# A minibinder for the MGS-like domain of PurH

Our target was the MGS-like domain of PurH, a bifunctional purine biosynthesis protein from Pseudomonas aeruginosa. The site was a largely hydrophobic surface built from helices, strands and loops, with charged residues alongside it.

Target sequence: TRLPIRRALISVSDKTGVVDFARELVALGVEILSTGGTYKLLRDNGISAVEVADYTGFPEMMDGRVKTLHPKVHGGILGRRDLDGAVMEQHGIKPIDLVAVNLYPFEATVARPDCDLPTAIENIDIGGPTMVRSAAKNHKDVAIVV

Starting minibinder, 87 residues: SSRREIRRRKRELEAAFEDLLRALRNGASEEVIAALEAARDRAFRNYKRVAGQRAATRVAVRGLFRFQEDKQNGLIEPQIFHWPKGN

Structure prediction before any mutation:
Amino acid sequence: TRLPIRRALISVSDKTGVVDFARELVALGVEILSTGGTYKLLRDNGISAVEVADYTGFPEMMDGRVKTLHPKVHGGILGRRDLDGAVMEQHGIKPIDLVAVNLYPFEATVARPDCDLPTAIENIDIGGPTMVRSAAKNHKDVAIVV
Amino acid sequence: SSRREIRRRKRELEAAFEDLLRALRNGASEEVIAALEAARDRAFRNYKRVAGQRAATRVAVRGLFRFQEDKQNGLIEPQIFHWPKGN
């Protein structure tokens, strides 16, 4: 097919507009991958989405620190469509053509007068920025929506 | 009528996306691109006001797909798609 986006990973801290965004993508035939609160919101609103843990077959671990750090996620983002198709097929890695993420609200959290060091540490977002970095490295093939 | 206003605002948003894509295809300066993005953002807010979030989102998703198609076909340089600002 010629559809430029067939699979999208959506994981946003700011949920404004995300249900309408995902609904329009599904209407165009796009498969939605999501995790955490974003996944729950989409499913509660009748949007067909696949949770990343089900997609990878690997459970979310370590209080959510390990959920998107998986070859099926990053390989799907990094795989060059003109060069890496055979290795992707060999390892069951499907393309992820769009990454929609917001920056995690770390600065807002640590600005609170009641924020302590353990709270600040747990609010360091790794998954979102790493996915943006992977998508940027493969920017020809992957749409980044911010 | 409000139906005429809705159609006008939709056409304005669609034109703002097309103007932006055309400027990107032609290698326009960062200043020109920023101005066209601001115009698109204003058109998005105006259409959302009269037609709602879902209708405005539909047009913007179509713009995103056009952007990605042009990028994949080598018509524009690879870059981030900036979702329209609605505030």
């Amino acid at each position: 097919t010629r559809l430029p986006i067939r699979r999208a990973l959506i994981s946003v801290s700011d949920k404004t507009g995300v249900v309408d965004f995902a609904r329009e993508l599904v209407a165009l035939g796009v498969e939605i991958l999501s995790t955490g609160g974003t996944y729950k919101l989409l499913r509660d609103n009748g949007i067909s989405a696949v949770e990343v843990a089900d997609y990878t077959g690997f459970p979310e671990m370590m209080d959510g620190r390990v959920k998107t750090l998986h070859p099926k996620v990053h390989g799907g983002i990094l795989g060059r469509r003109d060069l890496d198709g055979a290795v992707m097929e060999q390892h069951g890695i499907k393309p992820i053509d769009l990454v929609a993420v917001n920056l995690y609200p770390f600065e807002a959290t640590v600005a609170r007068p009641d924020c302590d060091l353990p709270t600040a540490i747990e609010n360091i977002d790794i998954g979102g920025p790493t996915m943006v970095r992977s998508a940027a490295k493969n920017h020809k093939d992957v749409a980044i929506v911010v | 009528s409000s139906r005429r206003e809705i159609r006008r605002r939709k056409r304005e948003l669609e034109a703002a996306f097309e103007d932006l894509l055309r400027a990107l295809r032609n290698g326009a300066s960062e200043e020109v691109i920023a101005a066209l993005e601001a115009a698109r953002d204003r058109a998005f807010r105006n259409y959302k006001r009269v037609a709602g979030q879902r209708a405005a989102t539909r047009v913007a998703v179509r713009g995103l797909f056009r952007f990605q198609e042009d990028k994949q076909n080598g018509l524009i340089e690879p870059q981030i798609f900036h979702w329209p600002k609605g505030n």

The binder laid its third helix across target Pro4, Ile5, Phe21 and Glu24, and the loop that followed made backbone hydrogen bonds with target Ile144 and Val146. All structures and outcomes here are computed predictions, plausible but unverified by measurement. Each mutant was made from the best design so far, which we will call the baseline.

## 1. p.Leu24Met

Predicted binding to the target under p.Leu24Met was improved. This position lay in the binder's first helix, where neither leucine nor methionine kept a steady contact with the target. The more flexible methionine may have suited the binder's own packing, but the contacts did not explain the gain. The edit was carried forward.

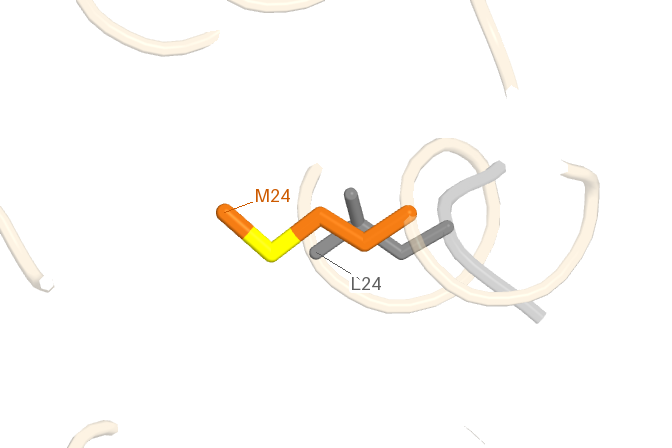
The binder's p.Leu24Met, with the old side chain gray and the new one orange; target residues, blue in close-ups, were too distant to draw. Only one of the repeated predictions is pictured each time, with dashes for its possible hydrogen bonds; the text counts only contacts that most of the models share.

## 2. p.Arg3Leu

Modelled affinity after p.Arg3Leu stood about level with that of the baseline. The edit removed a positive charge near the start of the first helix, where neither side chain engaged the target. The baseline stayed as it was.

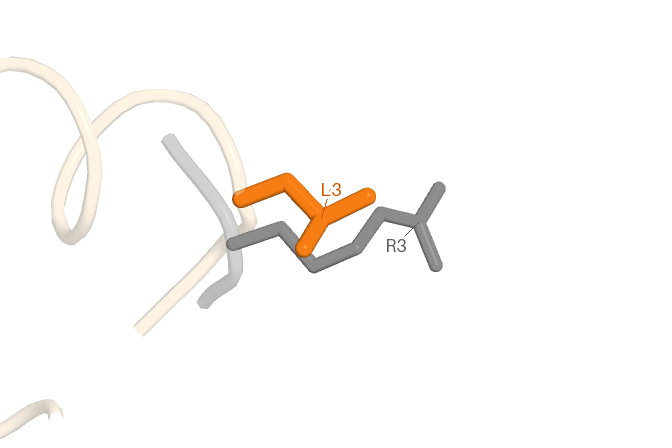
The binder's p.Arg3Leu, with no target residue near enough to draw.

## 3. p.Thr57His, p.Gln68Leu, p.Glu69Tyr and p.His82Phe

With p.Thr57His, p.Gln68Leu, p.Glu69Tyr and p.His82Phe made together, the binder was predicted to bind far worse. In its third helix, Leu68 still touched target Ile5 and Ala143, but lost Pro4 and could not replace glutamine's hydrogen bond to the backbone of target Asp141. Binder Tyr69 met target Thr1 instead of Pro4, while binder His57 added a hydrogen bond to the backbone of target Gly17. In the binder's loop, Phe82 kept the contact with target Val146. Losing the glutamine's bond was a plausible cost, though no edit was isolated. None was kept.

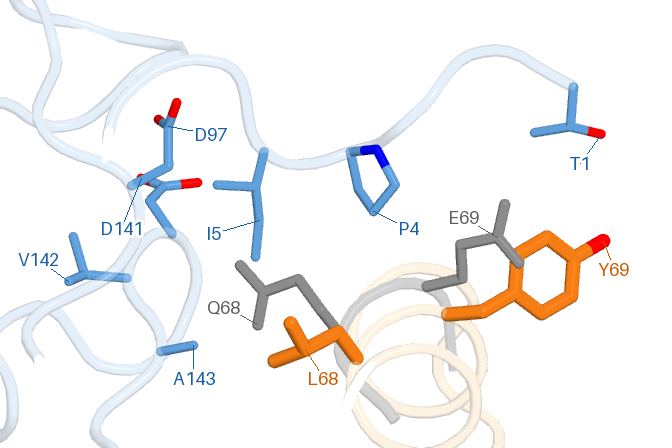
The binder's p.Gln68Leu and p.Glu69Tyr, with target residues including Thr1, Pro4, Ile5 and Asp141.

## 4. p.Asn73Arg and p.Glu77Pro

The computed outcome of p.Asn73Arg and p.Glu77Pro for engagement of the target was an improvement. Neither position, in the third helix and the loop respectively, held a steady target contact before or after. However, binder Gln68 gained a hydrogen bond to the backbone of target Lys140. Proline restricts the backbone and may have steadied the loop, but the credit belonged to the pair. Both joined the baseline.

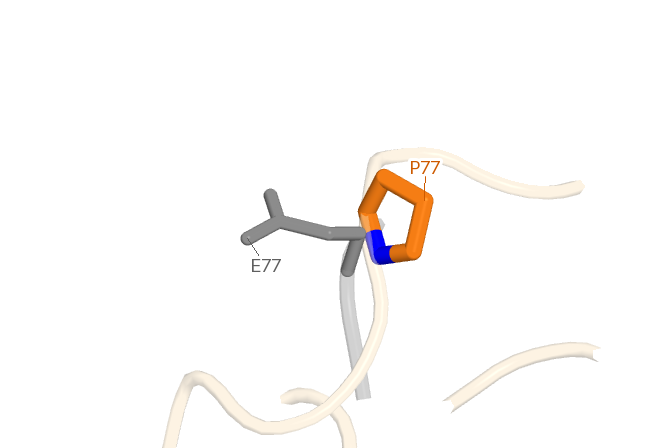
The binder's p.Glu77Pro, with no target residue within drawing range.

## 5. p.Pro78Glu

In comparison to the baseline, the binder carrying p.Pro78Glu showed a loss of predicted affinity. The loop proline had rested against target His139, whereas glutamate found no lasting partner. Binder Gln79 picked up that contact, but binder Gln68 lost its bond to target Lys140, suggesting that the interface had shifted. Proline stayed.

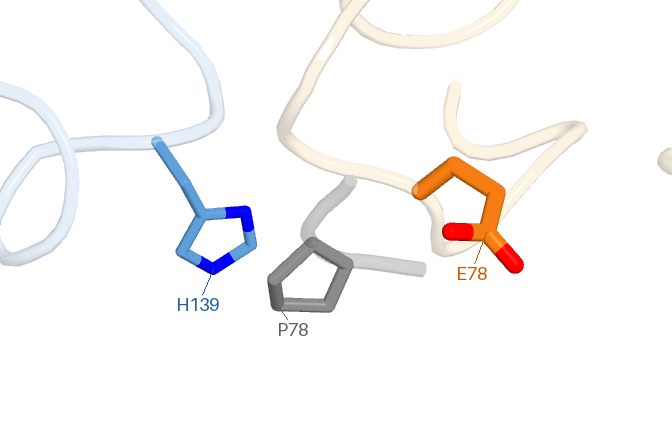
The binder's p.Pro78Glu beside target His139.

## 6. p.Thr57Val, p.Arg58Lys, p.Leu64Val and p.Phe65Tyr

Modelled binding under p.Thr57Val, p.Arg58Lys, p.Leu64Val and p.Phe65Tyr was roughly preserved. All lay on the third helix's binding face. The shorter binder Val64 kept target Val145 but lost Ile5, Phe21 and Leu98, while binder Val57 gained target Phe21. Binder Tyr65 kept phenylalanine's partners except target Leu25. Binder Lys58 lacked the old salt bridge to target Glu24, but binder Arg62 formed one. Gains may have offset losses, and the baseline was unchanged.

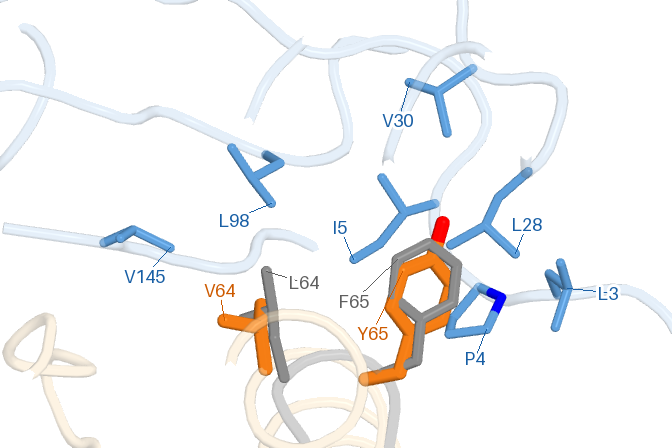
The binder's p.Phe65Tyr and p.Leu64Val, with target residues including Ile5, Leu28, Leu98 and Val145.

## 7. p.Gln53Asn and p.Arg66Glu

Predicted affinity after p.Gln53Asn and p.Arg66Glu stood roughly level with the baseline's. In the binder's third helix, the shorter amide of Asn53 traded packing against target Asp20 for a hydrogen bond to it, apparently an even exchange. Binder position 66 had no steady target contact with either charge. This mutant was set aside.

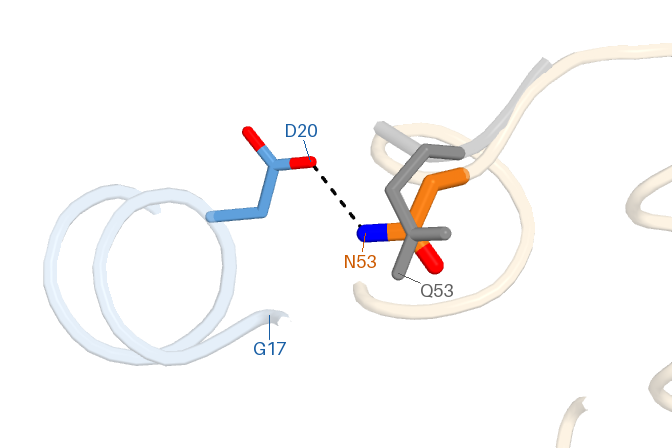
The binder's p.Gln53Asn near target Gly17 and Asp20.

## 8. p.Gln53Arg and p.Pro78Glu

With p.Gln53Arg and p.Pro78Glu, the binder was expected to bind about equally well. Binder Arg53 lay against target Asp20, as glutamine had, and binder Glu78 again left target His139 to binder Gln79. Since p.Pro78Glu alone had been harmful, the arginine seemed to compensate, perhaps through attraction to the aspartate, although no salt bridge appeared there. Neither edit was kept.

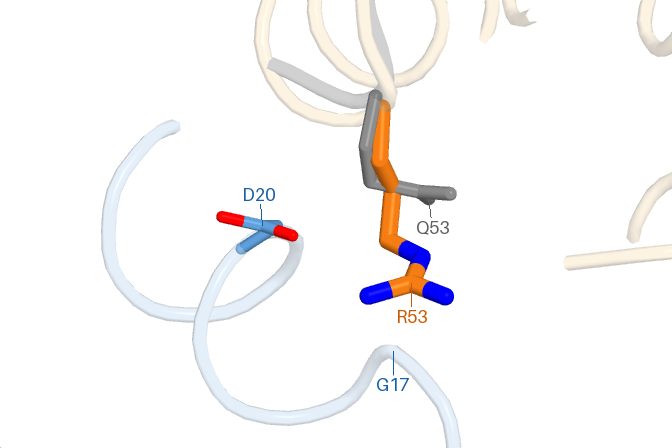
The binder's p.Gln53Arg near target Gly17 and Asp20.

## 9. p.Pro78Leu

The predicted outcome of p.Pro78Leu for engagement of the target was a loss. Like glutamate, leucine failed to hold target His139, which met binder Gln79 instead. A charged and a hydrophobic replacement had now each fallen short alone, so proline's ring shape or backbone constraint probably mattered. The baseline retained it.

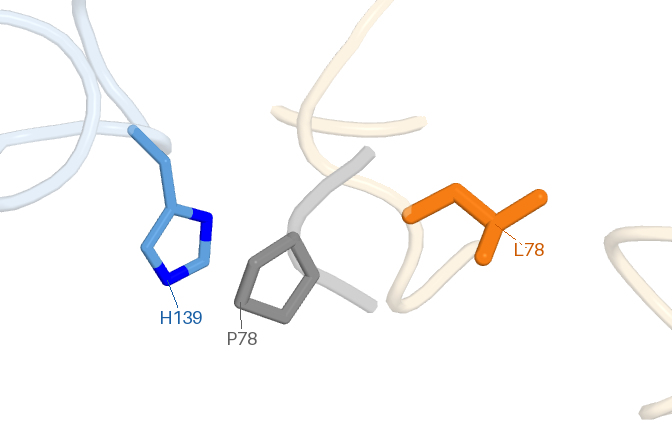
The binder's p.Pro78Leu beside target His139.

## 10. p.Leu64Ala and p.Gln72Leu

Compared with the baseline, the binder carrying p.Leu64Ala and p.Gln72Leu showed a large loss of computed affinity. Binder Leu64 had nestled among target Ile5, Phe21, Leu98 and Val145, and alanine held none of them. Further along the helix, binder Leu72 touched target Pro4 and Asp141 but could not make glutamine's hydrogen bond to the Pro4 backbone. Valine had been tolerated at binder position 64 alongside other edits, so alanine may have been too small, though the lost bond could also have mattered. Both edits were dropped.

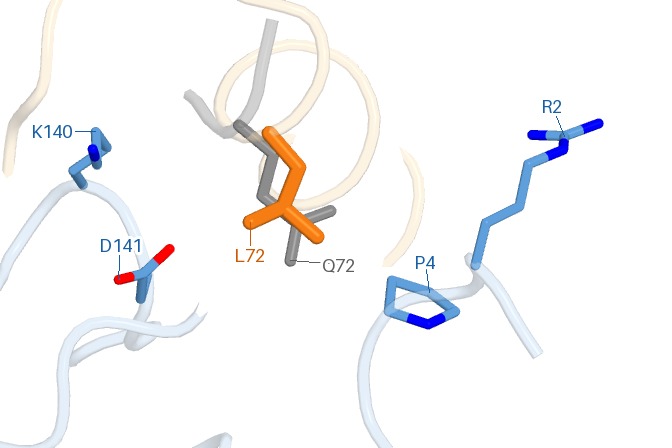
The binder's p.Gln72Leu with target Arg2, Pro4, Lys140 and Asp141.

## 11. p.Glu69Tyr and p.Gln72Asp

Predicted binding under p.Glu69Tyr and p.Gln72Asp was impaired. Both original helix residues had pressed against target Pro4, and their replacements only grazed it. Aspartate is shorter than glutamine and lacks its hydrogen bond donor, consistent with the loss of the bond to that proline's backbone. Either edit could have been responsible, and neither was kept.

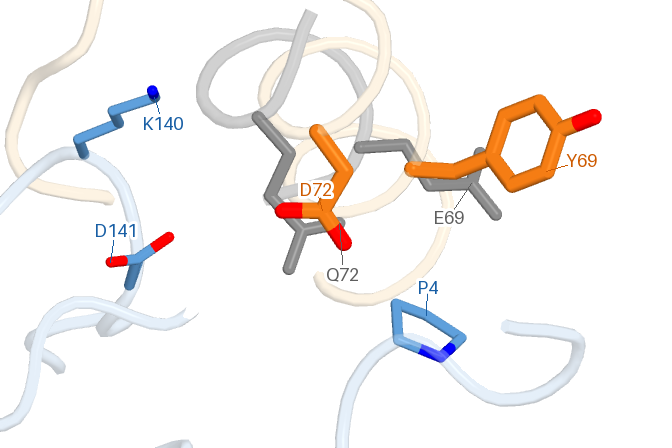
The binder's p.Gln72Asp and p.Glu69Tyr with target Pro4, Lys140 and Asp141.

## 12. p.Gln68Tyr and p.Phe81Ile

Computed affinity after p.Gln68Tyr and p.Phe81Ile stood below that of the baseline. Binder Tyr68 kept the bond to the backbone of target Asp141 and reached target Asp97, but lost the Lys140 bond and the Ala143 contact. In the loop, binder Ile81 preserved the backbone pairing and the contact with target Val145. That made the bulky tyrosine the likelier cause, without proving it. The mutant was discarded.

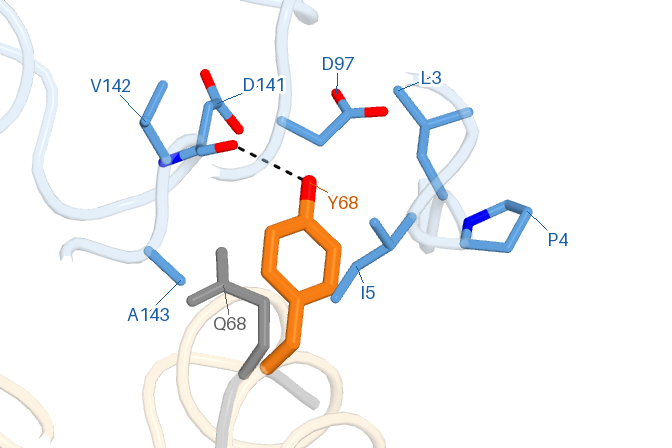
The binder's p.Gln68Tyr, with target residues including Pro4, Ile5, Asp97 and Asp141.

## 13. p.Val61Ser and p.His82Leu

Once p.Val61Ser and p.His82Leu were made, the binder was predicted to bind far worse. In its third helix, Val61 had sat against target Phe21 and Glu24, which the small, polar serine scarcely reached. In its loop, Leu82 only brushed target Val146, where histidine had been in steady contact. Uncovering the target's aromatic ring was probably costly, but the two effects could not be separated. The baseline stood.

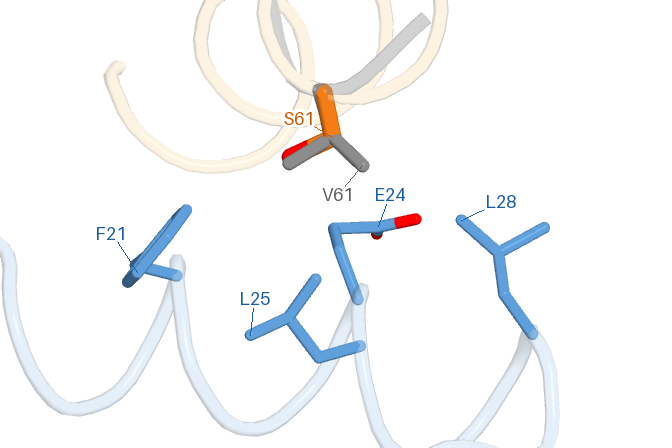
The binder's p.Val61Ser with target Phe21, Glu24, Leu25 and Leu28.

## 14. p.Arg3Leu, p.Leu21Phe, p.Gly63Asn and p.Arg66Glu

The modelled outcome of p.Arg3Leu, p.Leu21Phe, p.Gly63Asn and p.Arg66Glu was a slight improvement in engagement of the target. These positions in the first and third helices made no steady target contact before or after, so the interface offered no explanation. A larger hydrophobic residue, or the removal of a flexible glycine from a helix, might have firmed up the fold. All four edits entered the baseline.

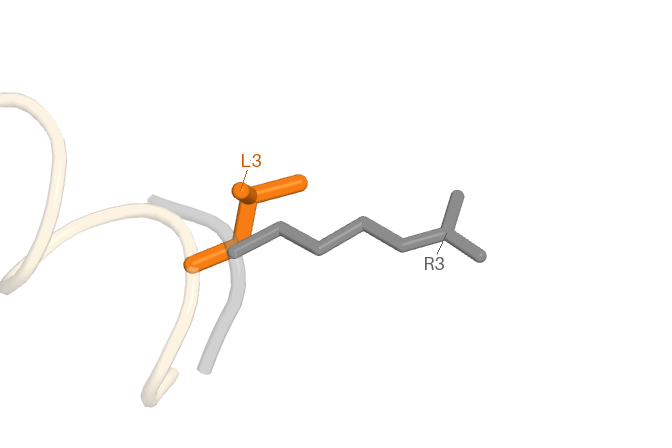
The binder's p.Arg3Leu, with no target residue close enough to appear.

## 15. p.Phe21Leu

Against the new baseline, the binder carrying p.Phe21Leu showed a loss of predicted affinity. This reversal isolated the binder's own Phe21, in its first helix. Neither side chain engaged the target, yet binder Glu69, Phe81 and His82 lost their respective contacts with target Pro4, Val145 and Val146. The phenylalanine seemed to support the interface indirectly, and it stayed.

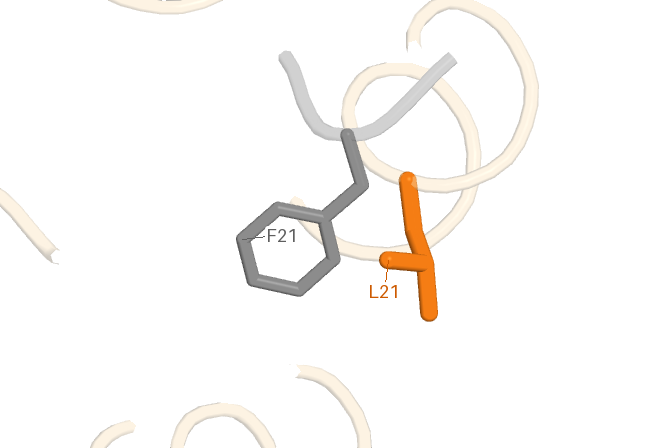
The binder's p.Phe21Leu, with no target residue near enough to draw.

## 16. p.Phe21Leu, p.Met24Leu, p.Glu66Arg and p.Pro77Glu

Computed binding under p.Phe21Leu, p.Met24Leu, p.Glu66Arg and p.Pro77Glu was impaired. Each edit restored a starting residue. Of those replaced, only binder Pro77 had even grazed the target, at His139, and glutamate did not hold that contact. Elsewhere, binder Leu64 lost target Ile5, and binder Phe65 lost target Leu3 and Pro4, again suggesting an indirect effect. The reversals were not kept.

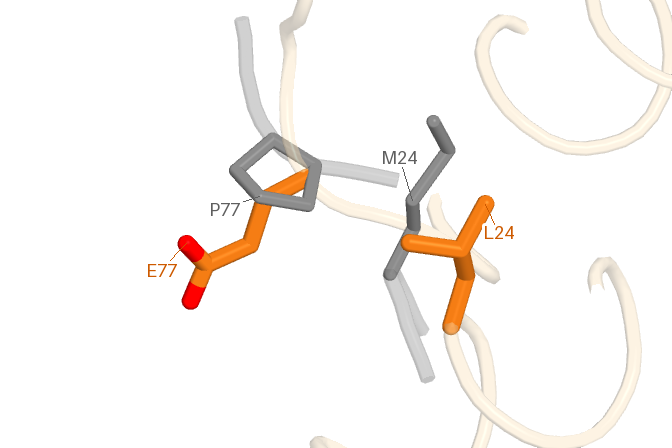
The binder's p.Pro77Glu and p.Met24Leu, with no target residue within drawing range.

## The final design and what the target wants

The best design was mutant 14, which carried p.Arg3Leu, p.Leu21Phe, p.Leu24Met, p.Gly63Asn, p.Arg66Glu, p.Asn73Arg and p.Glu77Pro. It was predicted to bind far better than the start, and its interface was modelled with confidence.

Final sequence: SSLREIRRRKRELEAAFEDLFRAMRNGASEEVIAALEAARDRAFRNYKRVAGQRAATRVAVRNLFEFQEDKQRGLIPPQIFHWPKGN

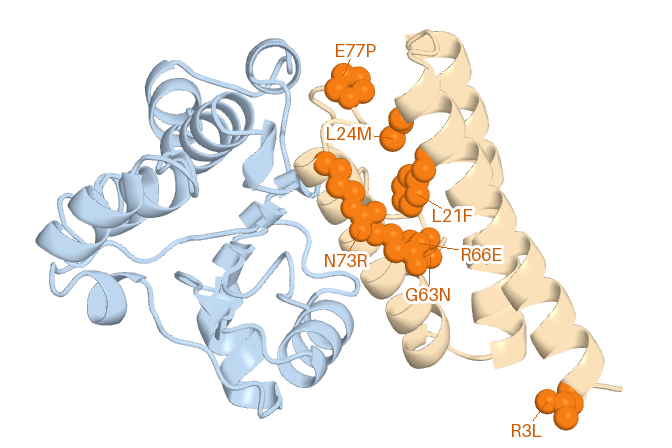
The whole final complex, with the target pale blue, the binder pale orange and side chains that differ from the start as orange spheres.

So what should we take away? The predictions favored a hydrophobic helix face, with binder Val61, Leu64 and Phe65 covering the patch around target Ile5, Phe21 and Val145. Beside it, they favored hydrogen bond donors, binder Gln68 and Lys71, facing the target backbone from His139 to Val142. Binder Glu69 and Gln72 lay against target Pro4, and binder Arg54 and Arg58 paired with target Glu24, although those salt bridges could be lost in a mutant that fared about the same. In the binder's loop, the favored arrangement put Pro78 against target His139, while the aromatic Phe81 and Trp83 covered target Val145 and bonded through their backbones to its neighbors.

The predictions argued against very small side chains at binder positions 61 and 64 and against replacing the glutamines at 68 and 72, though that evidence came from combined edits. Replacing binder Pro78 alone was also unfavorable. Every retained edit lay outside the main contacts, so the predictions favored preserving this binding face and refining the scaffold behind it, as with the binder's Phe21 and Met24.